Engineer: The target is a toxin from Actinomycetota, possibly a single domain of it: MRPQWGEVWWCDTVTAGRRPCVVLSRNAAISRLDKVLVVPATTTVRGLESEVELDPDHDAVPRWCVLNLDTPEVLPRSAFSERVGSLSFDRMQQVCRALAAAVDCR

The starting nanobody, numbered sequentially, is: EVQLVESGGGLVQTGGSLRLSCTASGSTFSLYKMGWYRQVPGTQYELVAGILTSGRTEYEDSVKGRFTISRDNAKNTLYLQMNSLKPEDTGMYYCAGRRVTSSRLSWGQGTQVTVSS

This is the structural model for those sequences.
Amino acid sequence: MRPQWGEVWWCDTVTAGRRPCVVLSRNAAISRLDKVLVVPATTTVRGLESEVELDPDHDAVPRWCVLNLDTPEVLPRSAFSERVGSLSFDRMQQVCRALAAAVDCR
Amino acid sequence: EVQLVESGGGLVQTGGSLRLSCTASGSTFSLYKMGWYRQVPGTQYELVAGILTSGRTEYEDSVKGRFTISRDNAKNTLYLQMNSLKPEDTGMYYCAGRRVTSSRLSWGQGTQVTVSS
Repeated sequence: MRPQWGEVWWCDTVTAGRRPCVVLSRNAAISRLDKVLVVPATTTVRGLESEVELDPDHDAVPRWCVLNLDTPEVLPRSAFSERVGSLSFDRMQQVCRALAAAVDCR
Repeated sequence: EVQLVESGGGLVQTGGSLRLSCTASGSTFSLYKMGWYRQVPGTQYELVAGILTSGRTEYEDSVKGRFTISRDNAKNTLYLQMNSLKPEDTGMYYCAGRRVTSSRLSWGQGTQVTVSS
């Protein structure tokens, strides 16, 4: 199954090992490119405007975690192993705003 | 906006116990997911223990079986019972929480825990 925008997948990252990652790439790009832009989940919190806090009661993540949109990664499709689920539309809007903050888009 | 105040930190010897408290005000405490965070190097924080509005709890692997998070919604208070303390548990501990619809945690000011050998 192909990753789609807003989905959460277990991915093999280069620097942080196997982690849940949220798909940031738009579906049109995913269908045409070998690489997918993601944000890995982390347990490290920095208190940044670019962060979105998630929990397993309300978000499709296996544990309490945070997305840091200052540290997205580009991963090949071969790094995607298991789909966890999808974030809600409202949560993805928060992710988009955090990414805008991360890249200084006002 | 919720306001959070921690207490109960201090100096304790290895093998000892402490109980941290966090009193919440300015919002409906029962609607908040709550957690205890420890400061780590580089102005970073790691979740030590969390409790969701459902009552589901989560613990960092290194504290499982030693620490217990609990809450008393009638008193607007979050607790962390810390048993069998080790020197590596030393750090500044923060109470933090958010409503489901928020993406960002509200933070307390922290309380220091120091575990001597």

Analyst: Every structure and binding outcome here is computed, not measured.

Engineer: What happens with K33V, G50F, V100H and T101E in the binder?

Analyst: Predicted binding is sharply reduced, and the mutant has no reliable pose. The binder's Lys33 forms salt bridges with target Glu53 and Asp55, which valine cannot do, but any of the four edits could be responsible.

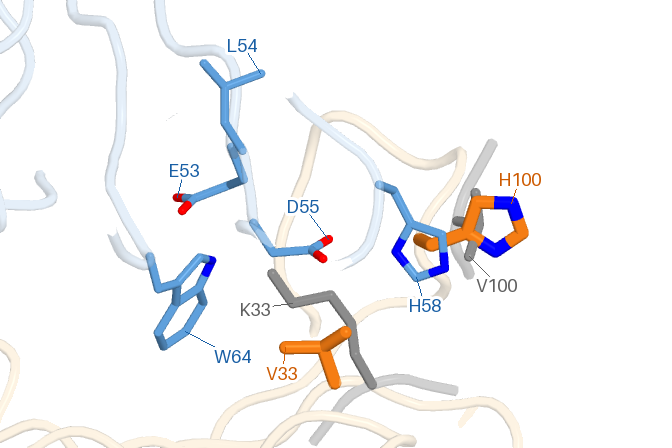
K33V and V100H near target Glu53, Asp55 and His58, with old side chains gray, new ones orange and target residues blue. In every panel, a dashed line is a polar contact in that particular model; the text goes by what most predictions agree on, which may be fewer bonds.

Engineer: And I51Y, L52V, S54T and V100Q?

Analyst: Again, predicted binding is greatly reduced, leaving the placement uncertain. In CDR2, the binder's Leu52 rests against target Asp55, Asp57 and Trp64, and the shorter valine may not span that patch.

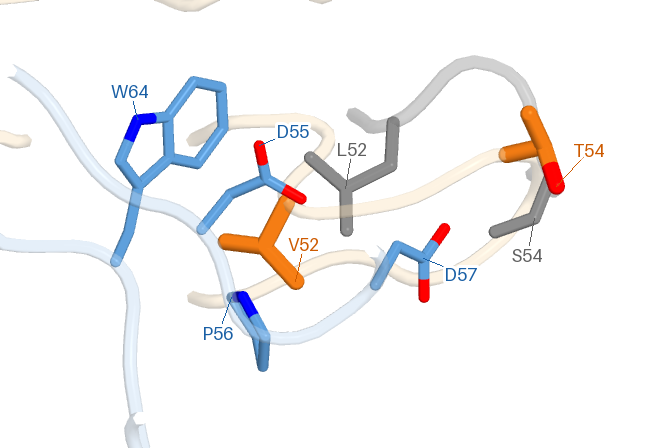
L52V and S54T on the baseline pose, near target Asp55, Asp57 and Trp64.

Engineer: How about G50A with L105K?

Analyst: They leave predicted binding much reduced, with no settled complex. The binder's Gly50 grazes target Trp64, and its Leu105 lies against target Glu53. Lysine might seem suited to that acid, so the contacts offer no clear explanation.

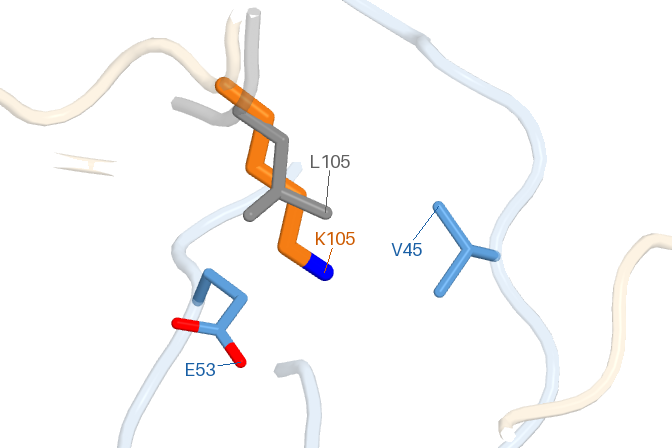
L105K on the baseline pose, near target Val45 and Glu53.

Engineer: What do R56W and E58W do?

Analyst: Predicted binding is heavily reduced, and no dependable pose emerges. The binder's Glu58 pairs with target Arg63 and hydrogen-bonds to the Trp64 backbone, while its Arg56 touches target Pro56. Two bulky rings remove both charges and may crowd these loops.

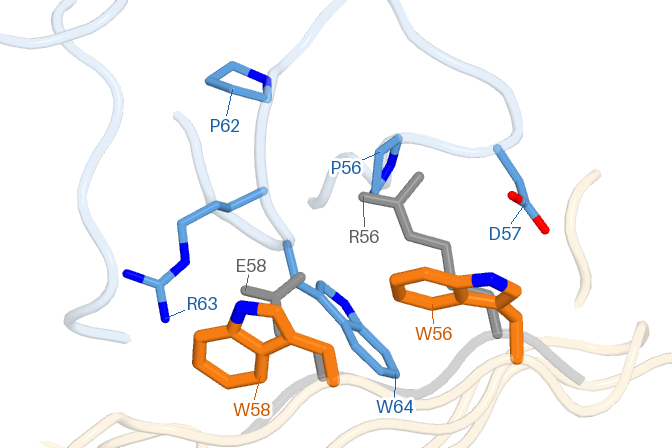
R56W and E58W on the baseline pose, near target Pro56, Arg63 and Trp64.

Engineer: Next is G35P, V100I, S102N and S103A.

Analyst: This mutant's predicted binding is far reduced, and its docking is unresolved. The three CDR3 positions make their hydrogen bonds through backbone, which these edits retain. Proline at binder position 35 might instead distort the strand near target Trp64.

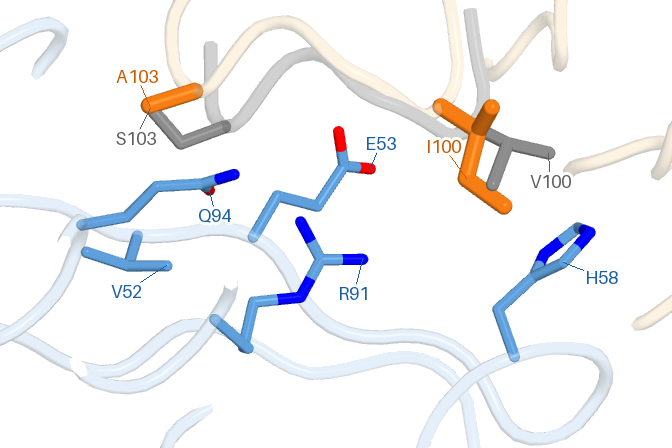
V100I and S103A near target Glu53, His58 and Arg91.

Engineer: What about K33N, M34F, I51M and L52Y?

Analyst: Predicted binding is strongly reduced. The binder's Asn33 hydrogen-bonds to target Asp55 but lacks lysine's salt bridges and its contact with target Trp64. Binder Tyr52 adds contact with target Pro56, while Phe34 and Met51 make no lasting contact. The binder's Arg98 also loses its hydrogen bond to the target's Glu53 backbone.

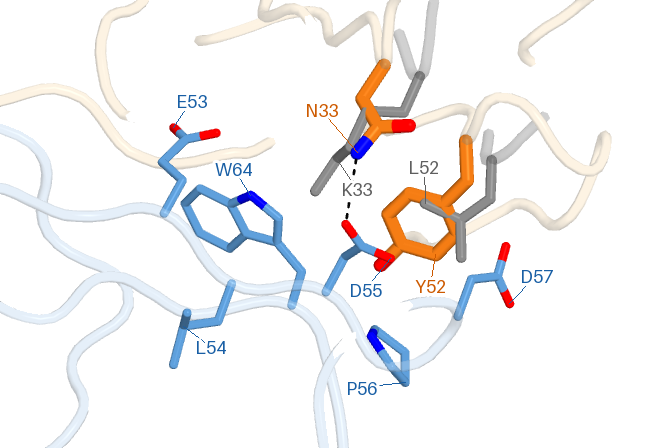
K33N and L52Y near target Asp55, Pro56 and Trp64.

Engineer: And G50R with E58T?

Analyst: The result is much reduced predicted binding, without a credible pose. Threonine cannot keep the salt bridge to target Arg63, and arginine may be too large for the binder's glycine site beside target Trp64.

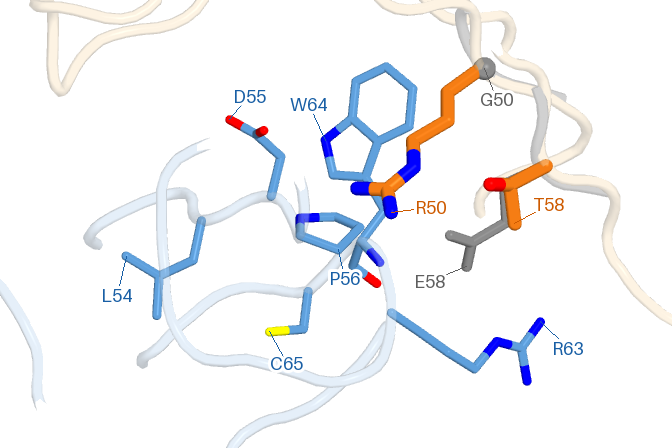
G50R and E58T on the baseline pose, near target Arg63 and Trp64.

Engineer: What does K33N do alongside V100P?

Analyst: Predicted binding is greatly improved, and this becomes the baseline. The binder's Asn33 hydrogen-bonds to target Asp55 and this time touches Trp64. Binder Pro100 keeps valine's contact with target His58 and its backbone bond to Arg91, perhaps while stiffening CDR3.

Elsewhere, binder Tyr37 gains a hydrogen bond to target Trp64, and binder Arg56 gains one to the target's Pro62 backbone. The binder's Arg98 picks up contact with target Leu54 but loses both its bonds to Glu53. The lysine's salt bridges appear dispensable, though neither edit can claim the gain alone.

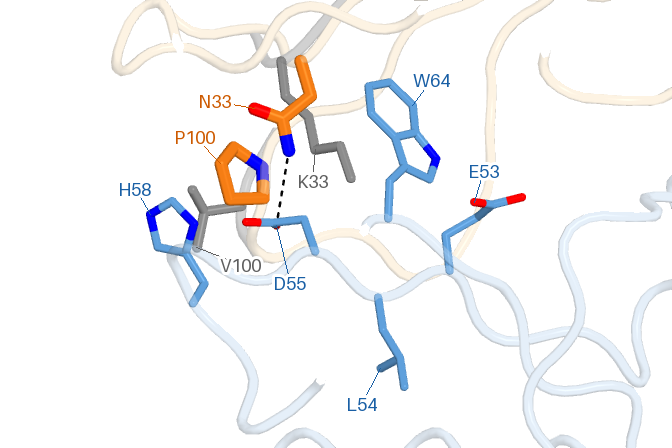
K33N and V100P near target Asp55, His58 and Trp64.

Engineer: From there, what about M34I and G50F?

Analyst: Predicted binding is sharply reduced, and the pose is indeterminate. Both binder positions only brush target Trp64. Every mutant replacing Gly50 so far fares badly, suggesting little room there, although each carries other edits.

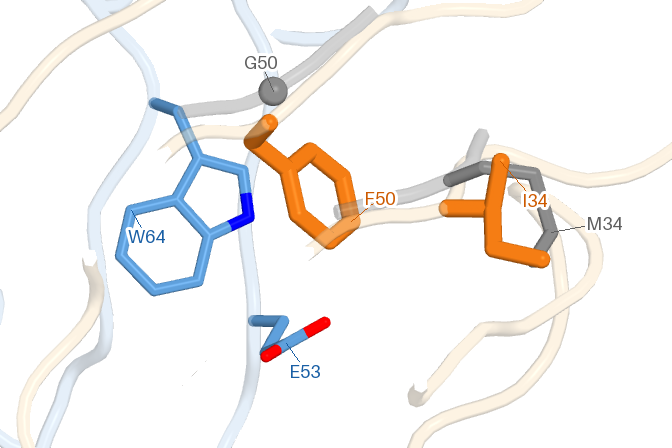
M34I and G50F near target Glu53 and Trp64.

Engineer: How do E58M and P100Q fare?

Analyst: The pair gives greatly reduced predicted binding and no trustworthy complex. Methionine cannot replace the binder glutamate's hydrogen bond to the target's Trp64 backbone, and glutamine gives up proline's rigidity beside target His58. Either could matter.

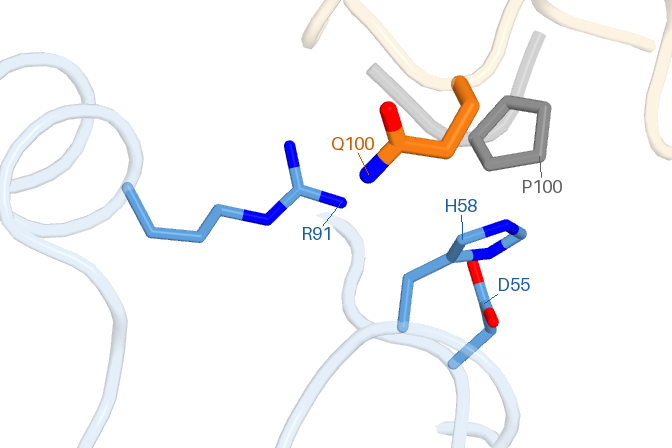
P100Q near target Asp55, His58 and Arg91.

Engineer: Now E58D, T101S, S102E and S103A?

Analyst: Predicted binding is improved, so all four join the baseline. The binder's Asp58 keeps the bond to the target's Trp64 backbone and restores a salt bridge with Arg63 that the previous baseline lacks.

Binder Ser101, Glu102 and Ala103 preserve backbone bonds to target Gln94, Arg91 and Glu53 respectively, and the alanine still nestles against target Val52 and Gln94. Binder Arg98 loses its contact with target Leu54. The shorter acid is a plausible contributor, but its effect is not isolated.

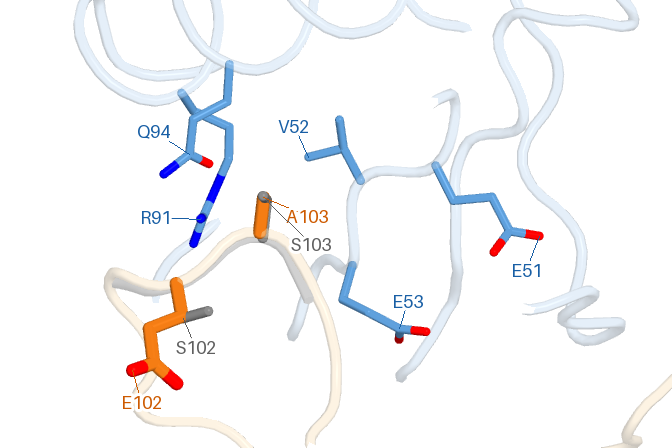
S102E and S103A near target Val52, Glu53, Arg91 and Gln94.

Engineer: What follows from I51M, L52Y, R104S and L105I?

Analyst: Predicted binding ends up far reduced, with no firm placement. The binder's Leu52 now covers target Asp55, Pro56, Asp57 and Trp64, a fit tyrosine may disturb. Serine could also fall short of target Glu49, which binder Arg104 touches.

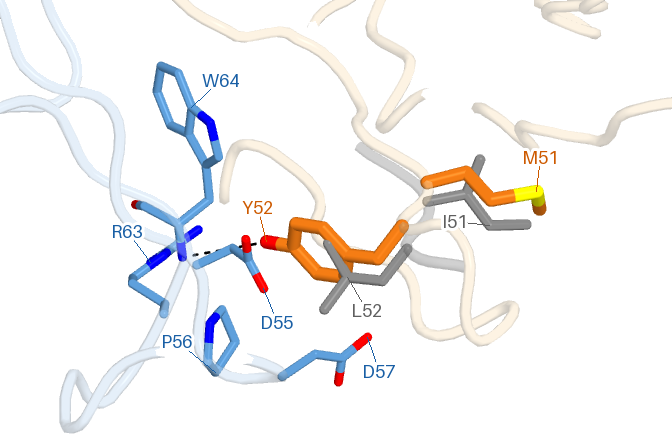
I51M and L52Y near target Asp55, Pro56 and Trp64.

Engineer: And S54T with D58Y?

Analyst: Here predicted binding is reduced, though less steeply. The binder's Thr54 keeps serine's hydrogen bond to target Asp57. Binder Tyr58 still touches target Trp64 but loses the bond to its backbone and the Arg63 salt bridge. Binder Leu52 and Arg56 also let go of target Pro56 and Pro62 respectively. Losing the acid seems the likelier cause.

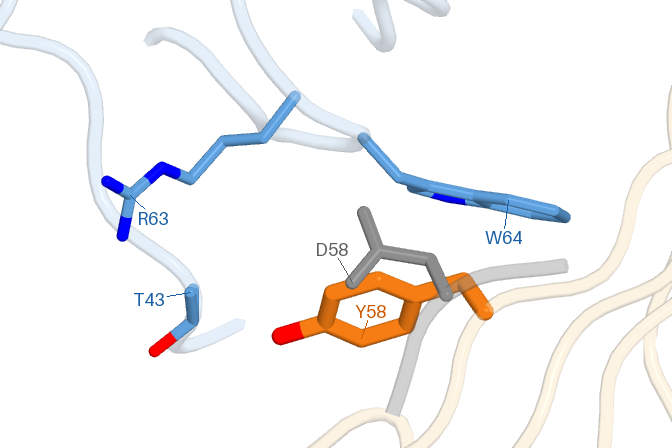
D58Y near target Thr43, Arg63 and Trp64.

Engineer: What about T53V, S54D, P100R and L105D?

Analyst: Predicted binding is severely reduced, and the mutant finds no convincing pose. The new aspartates occupy binder positions that face target Asp57 and Glu53, while the arginine would lie near target Arg91. Like charges may repel at all three sites.

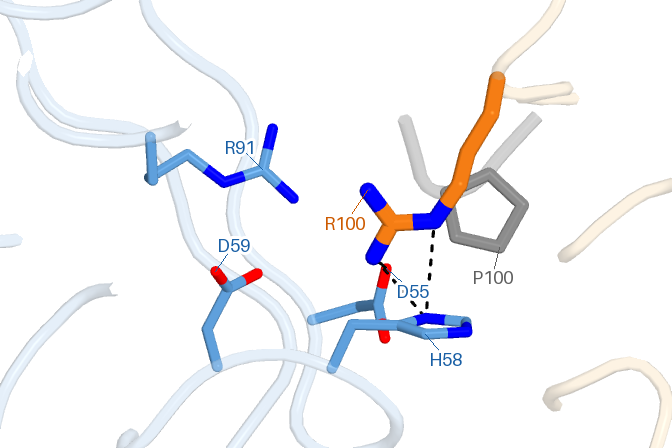
P100R near target Asp55, His58 and Arg91.

Engineer: How does G50R, L52K, Y59T and E102D compare?

Analyst: Its predicted binding is much reduced, with the arrangement left in doubt. Binder positions 59 and 102 bond through backbone to target Arg63 and Arg91, so might tolerate change. Two long, charged side chains beside target Trp64 seem more disruptive, despite the nearby acids.

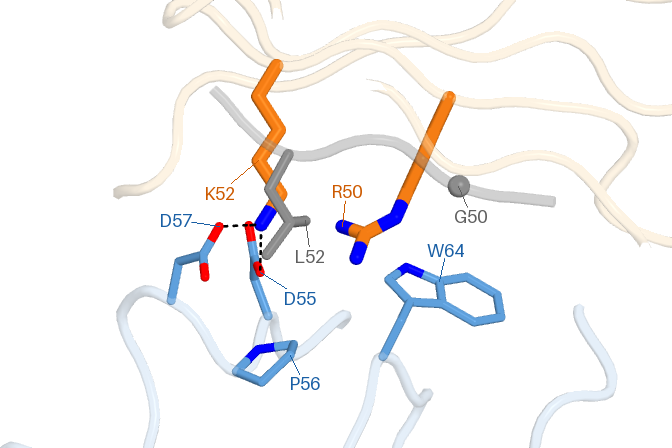
G50R and L52K near target Asp55, Asp57 and Trp64.

Engineer: And G35K, I51V, D58H and S101E?

Analyst: Together they leave predicted binding strongly reduced. The binder's Lys35 gains a salt bridge with target Glu53, its Glu101 keeps the backbone bond to target Gln94, and its Val51 makes no stable contact. But binder His58 retains only packing against target Trp64, and binder Tyr37 and Glu46 lose hydrogen bonds to target Trp64 and Thr43. The new contacts apparently do not compensate.

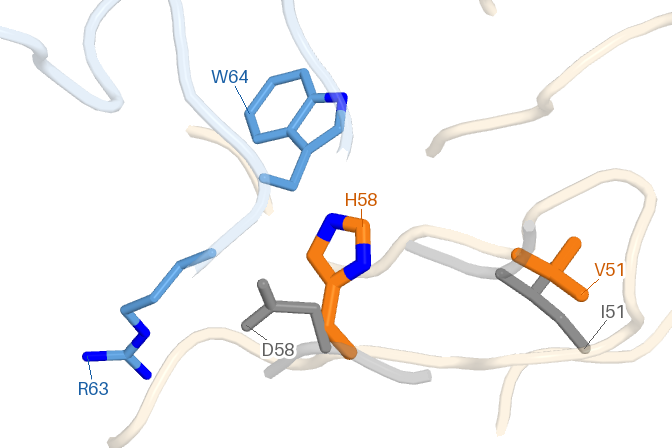
I51V and D58H near target Arg63 and Trp64.

Engineer: What do I51W and P100K give?

Analyst: Predicted binding is greatly reduced. The binder's Trp51 only skims target Trp64, as isoleucine does. Binder Lys100 still touches target His58, but positions 100 and 102 both lose their backbone bonds to target Arg91, suggesting that CDR3 shifts. Binder Tyr37 also loses its hydrogen bond to target Trp64.

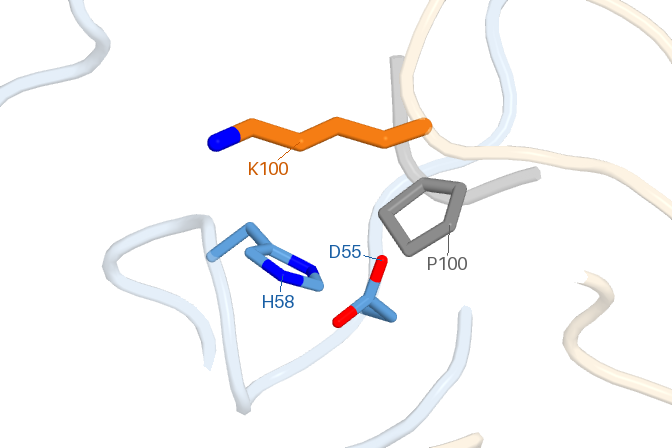
P100K near target Asp55 and His58.

Engineer: Which design comes out best overall?

Analyst: The baseline carrying K33N, E58D, V100P, T101S, S102E and S103A, whose predicted binding is greatly improved over the start, with a confidently modelled interface: EVQLVESGGGLVQTGGSLRLSCTASGSTFSLYNMGWYRQVPGTQYELVAGILTSGRTDYEDSVKGRFTISRDNAKNTLYLQMNSLKPEDTGMYYCAGRRPSEARLSWGQGTQVTVSS

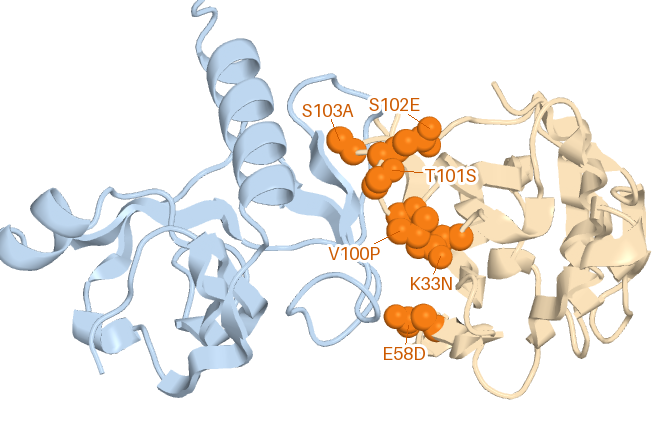
The final complex, target pale blue and binder pale orange, with side chains that differ from the start as orange spheres.

Engineer: What does this target want from a binder?

Analyst: The predictions favor surrounding target Trp64 with binder Asn33, Tyr37, Leu47, Leu52 and a short acid at 58 that also pairs with target Arg63. Target Asp55 and Asp57 take hydrogen bonds from binder Asn33 and Ser54, and salt bridges from binder Arg98 and Arg56. Framework residues 44 to 47 hold the target's Thr43 to Arg46 loop.

In CDR3, they favor proline at 100 against target His58, a small residue at 103, and preserved backbone bonds to target Glu53, Arg91 and Gln94.

They disfavor replacing binder Gly50, Ile51 or Leu52, removing the acid at 58, placing long side chains at 100, and setting acids against the target's acids. Since every mutant combines edits, these single-position preferences remain inferences.